Mutating a minibinder against AmpD

The target is the bacterial 1,6-anhydro-N-acetylmuramyl-L-alanine amidase AmpD.

Target sequence: MINSHRLESAKQISSPNFNKRPNQAISLIVIHNISLPPGKFNNNHIEDFFTNQLDTNQHPYFKTIKDLKVSTHLLIKRNGMIIQFVPFNQRAWHAGESNYKGKHNCNDFSIGIELQGDDNTPYESVQYEVLNKVVDLLKSHYPINAIKGHSDISPIRKTDPGPYFKWNKLHAIT

Starting binder: MSSSSSSLTSSLKKILKELDPSFLKGKDEIEKYAREFAEKFDQPYEDVLDFLKYLSELNGLSYNYVKRRFLSFII

The two are predicted to dock like this:
């Protein structure tokens, strides 16, 4: 199910936006949300963004993010499709300025999972089903000891996965 | 283009911080403030105009979300 730090059930779209982890311990999963433009889901703009291929002429919002070089390990789209951009043993650029229990730079030791969504829309049942399977598999393969929202590790700066993310639907926590 | 200290992204963030919702009342106000902001921040008028038009079409909930998301360095 995980082979060479890649999820076999995921579509593989390689991002250039990664580097080496300073050590190989992977202890944290960080849950995010993303939509491009904000609140719009039926498109491939997220894939384009994480691979530095976003056409900034397609929407005025895209000009505001054109200089960002960011990525995630996994994206779970509204229909439950999984896309992997970065191997799990590599450092994806998803957390930004962050702190977890006094450890800064959460990209160094975490796996980023983006849920296609926003702060104003409930997540789909299939997104929870897929997320639970993915989290269980990751916990069986890596020494994950916590699962947090981006807002938990960057509480002033970030709000995701937002108030519609139902933490009680994530079985590994409950 | 004016270079490292006045990138379009940086300028649009500054515009969003200064923006009063009343600036987005109508077409004439939007165009007026697009000219003023484009001059102030040395950015292309059309890029600033397109951004203000986009913001003017958002309801209050969406506007607040876009503003927060943009000002936080990442989507």
């Amino acid at each position: 199910m995980i082979n060479s730090h890649r999820l076999e059930s995921a579509k593989q779209i390689s991002s250039p936006n990664f580097n080496k982890r300073p050590n190989q311990a992977i202890s944290l999963i960080v849950i995010h949300n993303i939509s491009l433009p904000p609140g719009k889901f039926n498109n491939n703009h997220i894939e384009d963004f994480f691979t530095n291929q976003l056409d900034t002429n397609q929407h005025p919002y895209f000009k505001t993010i054109k200089d960002l070089k960011v990525s995630t390990h996994l994206l779970i789209k509204r229909n439950g499709m999984i896309i992997q951009f970065v191997p799990f043993n590599q450092r994806a650029w998803h957390a930004g300025e962050s702190n977890y229990k006094g450890k800064h730079n959460c990209n160094d030791f975490s796996i980023g999972i983006e849920l296609q969504g926003d702060d104003n829309t409930p997540y789909e049942s299939v997104q929870y089903e897929v997320l639970n399977k993915v989290v269980d598999l990751l916990k069986s393969h890596y020494p994950i000891n916590a699962i947090k929202g981006h807002s938990d590790i960057s509480p002033i700066r970030k709000t995701d996965p937002g108030p519609y993310f139902k933490w009680n639907k994530l079985h590994a926590i409950t | 283009m004016s270079s490292s200290s006045s990138s379009l992204t940086s300028s649009l963030k500054k515009i969003l911080k200064e923006l009063d919702p009343s600036f987005l009342k109508g077409k004439d106000e939007i165009e007026k403030y697009a000219r003023e902001f484009a001059e102030k921040f040395d950015q292309p008028y059309e890029d600033v105009l397109d951004f203000l038009k986009y913001l003017s079409e958002l309801n209050g909930l969406s506007y607040n979300y876009v503003k927060r998301r943009f000002l936080s360095f990442i989507i």

All structures and outcomes here are computed from models of the binding interface, and none is measured.

1. Scoring of T9A against the target places it above the starting design in predicted binding. In the binder's first helix, T9 rests against target T64 and hydrogen bonds to the backbone of target K63. Alanine keeps the T64 contact but has no hydroxyl for the bond, and binder S72 also loses touch with target R157. These losses do not explain the gain. The variant becomes the parent, the best design so far, on which the next step builds.

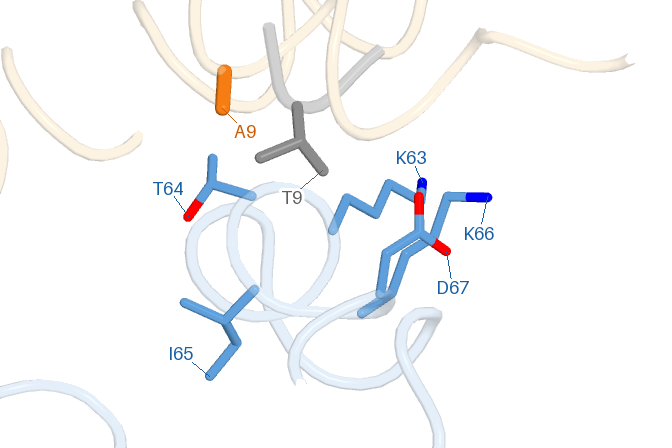
T9A, with the old side chain in gray, the new one in orange, and target residues K63 to D67 in blue. Throughout, dashed lines are the polar contacts of just the one model drawn; the text follows the consensus of the predictions, so the two can differ.

2. The R69K+F70L+I75V variant looks like a better binder than the parent in the model. In binder helix 5, F70 touches only target T64, whereas L70 reaches target Y61 too. K69 keeps a positive charge near target K158, and V75 drops a marginal contact with target R157. Elsewhere, binder L12 meets target T64, binder S72 regains target R157, and binder Y65 hydrogen bonds to the backbone of target D119. Leucine may seat the helix better, but its share of the gain is not isolated. All three mutations carry forward.

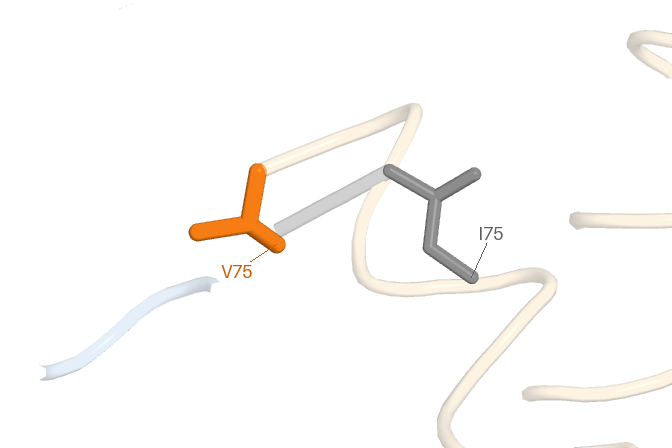
I75V, with the old binder laid onto the new pose and no target residue near enough to draw.

3. The R68D+L70F variant probably binds the target far worse, going by the prediction. In the parent, R68 lies against target T159, and L70 against target Y61 and T64. The variant has no reliably placed complex, so neither the charge reversal nor the larger ring can be singled out. The parent stays.

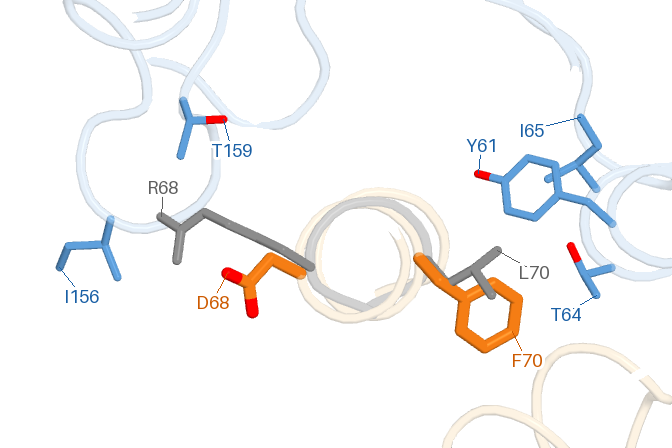
R68D+L70F, with target Y61, T64, I65, I156 and T159.

4. Here's what A9Y+D50M+K69H does to this binder: it sharply lowers predicted affinity. The parent's A9 sits on target T64, its D50 grazes target P60, and its K69 lies near target K158. No dependable binding mode emerges afterward. Tyrosine may be too bulky for the space alanine occupies, though the other mutations could be responsible. None is kept.

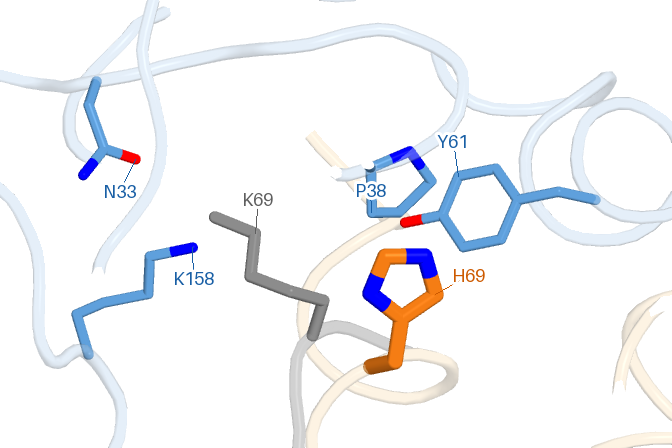
K69H, overlaid on the parent's pose, with target N33, P38, Y61 and K158.

5. All told, the F51H+Y65N+F73L variant is expected to bind much more weakly. It replaces three binder aromatics: F51 on target P60 and T64, Y65 on target P38, D118 and D119, and F73 on target L68. The model cannot place it with confidence. Smaller or more polar side chains plausibly leave too little packing surface, and the parent is retained.

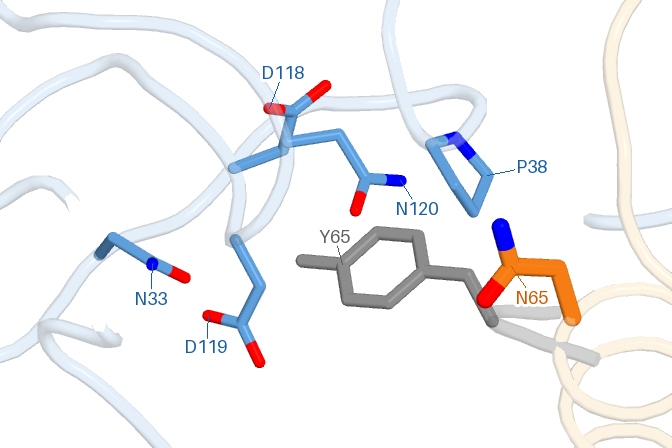
Y65N, overlaid on the parent's pose, with target N33, P38, D118, D119 and N120.

6. Scoring of Y54F puts its predicted binding about level with the parent's. Either ring, projecting from binder helix 4, covers target H59, P60 and Y61, which suggests that the hydroxyl adds little. Binder S72 gains a hydrogen bond to the backbone of target R157 and binder V75 meets target V70, while binder Y65 loses its bond to target D119. The parent keeps Y54.

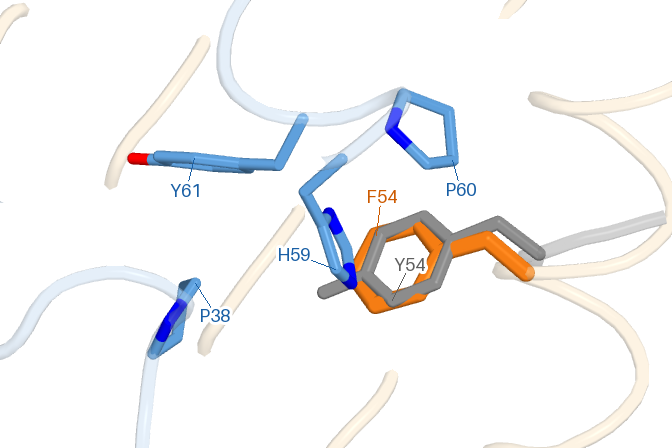
Y54F, with target P38, H59, P60 and Y61.

7. The D50W+L61H variant looks like a far worse binder than the parent, as modelled. Where binder D50 only brushes target P60, W50 spreads over target P38, H59, P60 and Y61. Binder L61 leans on target N120, while its replacement hydrogen bonds to target N120 and the D119 backbone and touches target P163. However, the binder shifts: its Y54 leaves target H59 and P60 for P38, and its L12 leaves target T64. The new contacts seem to displace more useful ones, and both mutations are dropped.

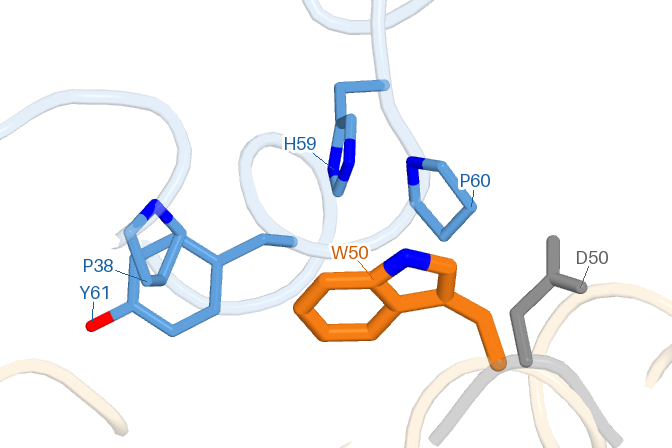
D50W, with the old binder laid onto the new pose, beside target P38, H59, P60 and Y61.

8. The K69R variant is predicted to bind far worse. Binder K69 sits near the like charge of target K158, and arginine conserves that charge, yet no trustworthy pose results. The contacts offer no explanation. R69 is accommodated in the starting design, so its effect may depend on the surrounding sequence. K69 stays.

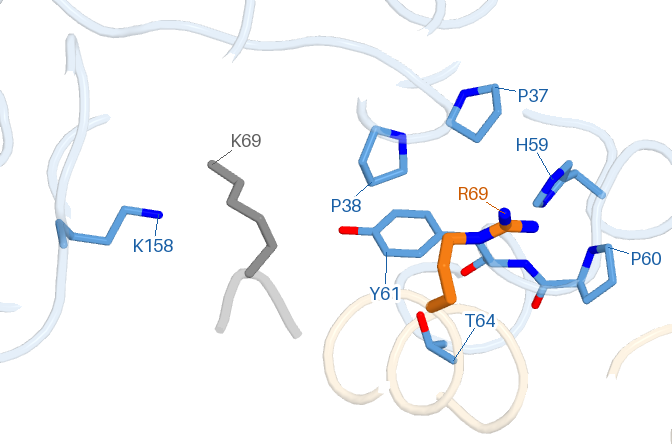
K69R, overlaid on the parent's pose, with target residues including P38, Y61, T64 and K158.

9. Here's what N64E+L70F does: it greatly reduces computed affinity. Binder position 64 makes no lasting target contact with either side chain. F70 keeps target T64 but loses target Y61, mirroring step 2. Binder F51 also leaves target T64, binder S72 leaves target R157, and binder Y65 loses its bond to target D119. This points toward leucine fitting better, although the added negative charge could contribute. The parent is unchanged.

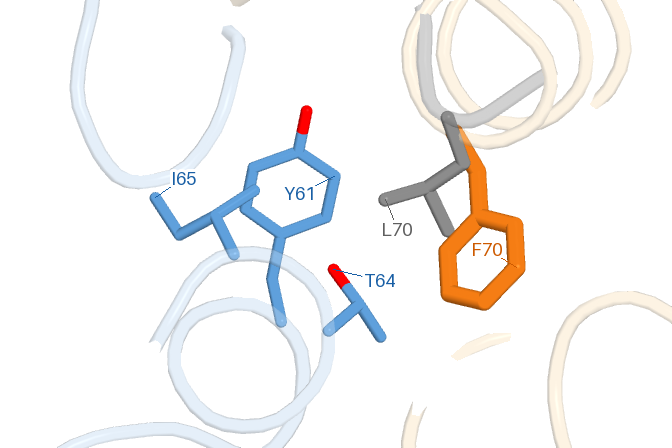
L70F, with target Y61, T64 and I65.

10. All told, the L12I variant binds much more weakly in the prediction. Binder L12 packs against target T64, but isoleucine scarcely reaches it. The bond from binder Y65 to target D119 also disappears, though step 6 tolerates that loss. Branching nearer the backbone may spoil the fit despite similar hydrophobicity. L12 is retained.

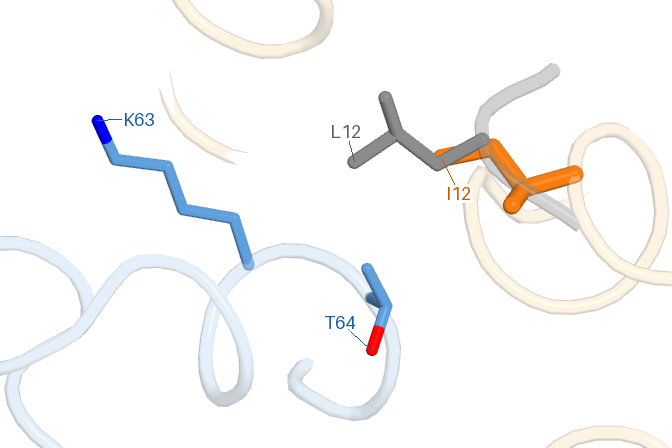
L12I, with target K63 and T64.

11. Scoring of F51L+Y54R+F73L places it far below the parent in predicted binding. The parent's F51 and Y54 together cover target H59, P60, Y61 and T64, and its F73 touches target L68. The variant finds no convincing pose. As in step 5, lost aromatic packing is a plausible cause, with no single mutation isolated. All three are discarded.

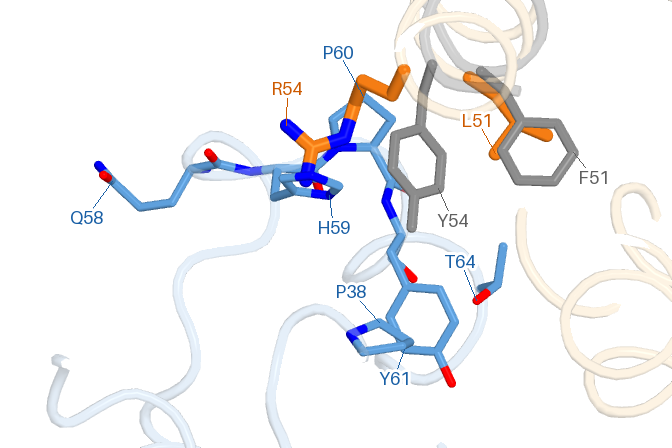
F51L+Y54R, overlaid on the parent's pose, with target residues including H59, P60, Y61 and T64.

12. The Y54N+L61Q+R68T variant looks like a much poorer binder in the model. Polar side chains replace the ring on target H59, P60 and Y61 and the leucine on target N120, while a short threonine replaces the arginine on target T159. The binder's placement becomes uncertain, perhaps because several contacts weaken at once. The parent stands.

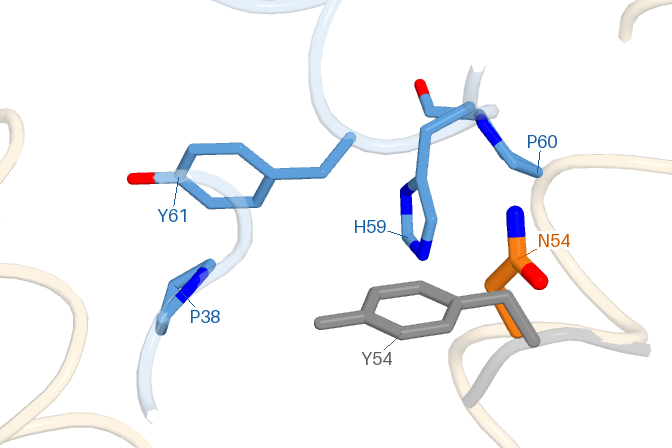
Y54N, overlaid on the parent's pose, with target P38, H59, P60 and Y61.

13. The Y65K variant probably binds far worse, according to the model. Binder Y65 lies across target P38, D118 and D119 and hydrogen bonds to the D119 backbone. Lysine touches only target N120 and forms no salt bridge with either aspartate. Binder L12 gains target K63 and binder K69 is no longer close to target K158, but these changes do not compensate. Although acidic, this target loop appears to favor a ring over a positive charge. Y65 stays.

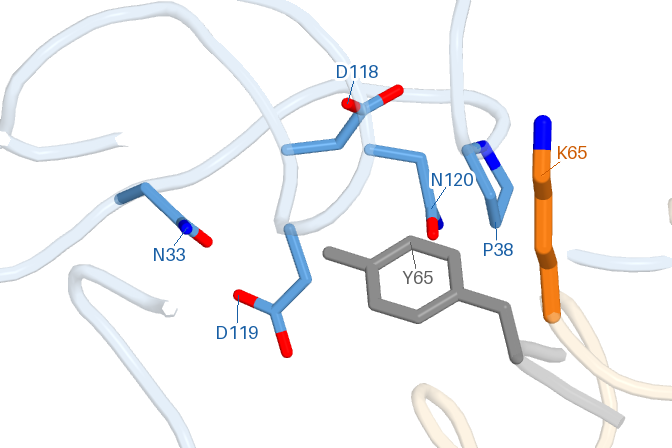
Y65K, with target N33, P38, D118, D119 and N120.

14. Here's what L70W does to this binder: it cuts predicted affinity steeply. Leucine fits against target Y61 and T64, whereas tryptophan yields no reliable complex. Together with the phenylalanine variants, this suggests that the site accommodates large rings poorly. L70 is kept.

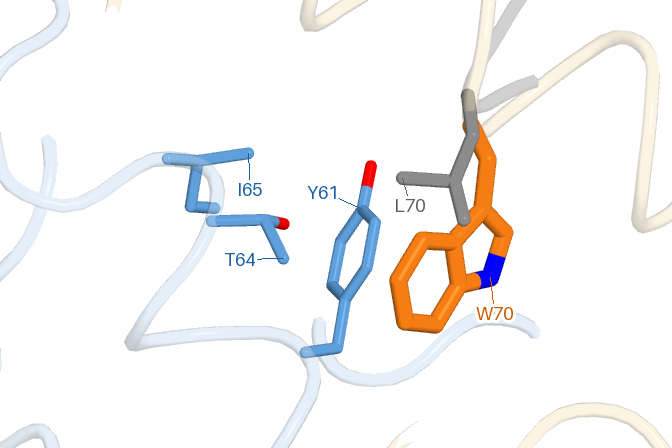
L70W, with target Y61, T64 and I65.

15. All told, the P44L variant is computed to bind far more weakly. P44 lies in a binder loop without persistent target contact, and the variant cannot be placed confidently, so contacts do not account for the result. Proline's rigidity may help position the following helix. The parent keeps it.

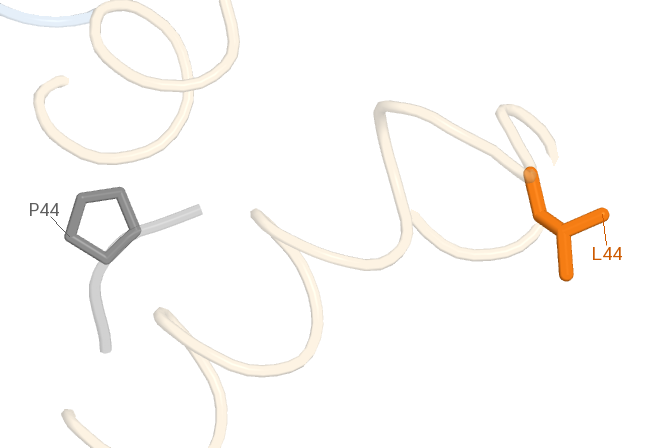
P44L, overlaid on the parent's pose, with no target residue near enough to draw.

16. Scoring of Y54W+L61K places it above the parent in predicted binding. Binder W54 preserves the packing against target H59, P60 and Y61 and adds a hydrogen bond to H59. Binder K61 rests on target N120 as leucine does, while binder V66 loses target Y61. The indole, a broad ring system with a hydrogen bond donor, may explain the gain, but lysine's contribution is not separated. Both mutations are kept.

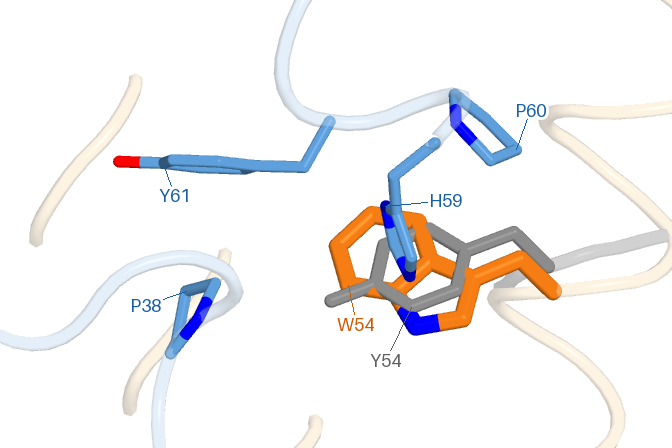
Y54W, with target P38, H59, P60 and Y61.

The best design is that of step 16, carrying T9A+Y54W+L61K+R69K+F70L+I75V. It is predicted to bind far better than the start, with a confidently modelled interface.

Final binder: MSSSSSSLASSLKKILKELDPSFLKGKDEIEKYAREFAEKFDQPYEDVLDFLKWLSELNGKSYNYVKRKLLSFIV

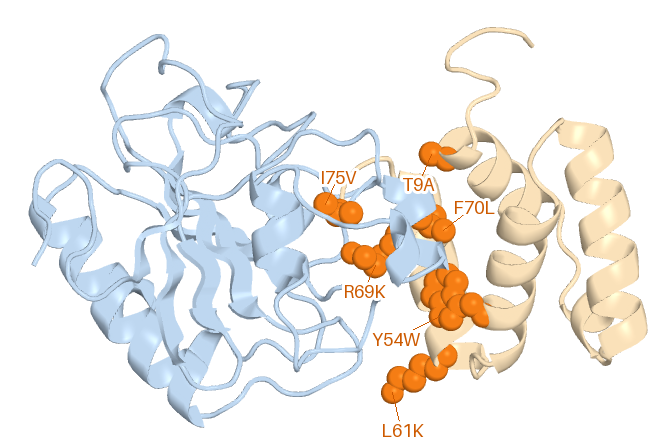
The final complex, with the target pale blue, the binder pale orange, and side chains that differ from the start as orange spheres.

The predictions favor a binder that packs closely around the target stretch from H59 to T64. On the binder, that means an aromatic at 54, with tryptophan scoring best in company with K61, and leucines at 12 and 70. Binder A9 and F51 add packing on target T64, and binder D47, never varied here, forms a salt bridge with target K63. At a second patch, the models favor binder Y65 across target P38, D118 and D119. Binder R68 and S72 touch target T159 and R157 respectively, and lysine is preferred to arginine at binder position 69 in the background tested.

The predictions disfavor large rings at binder position 70, isoleucine at 12, lysine at 65, leucine in place of P44, and the replacement of several interface aromatics at once. They also caution against added bulk that gains contacts while moving the binder off those it already has.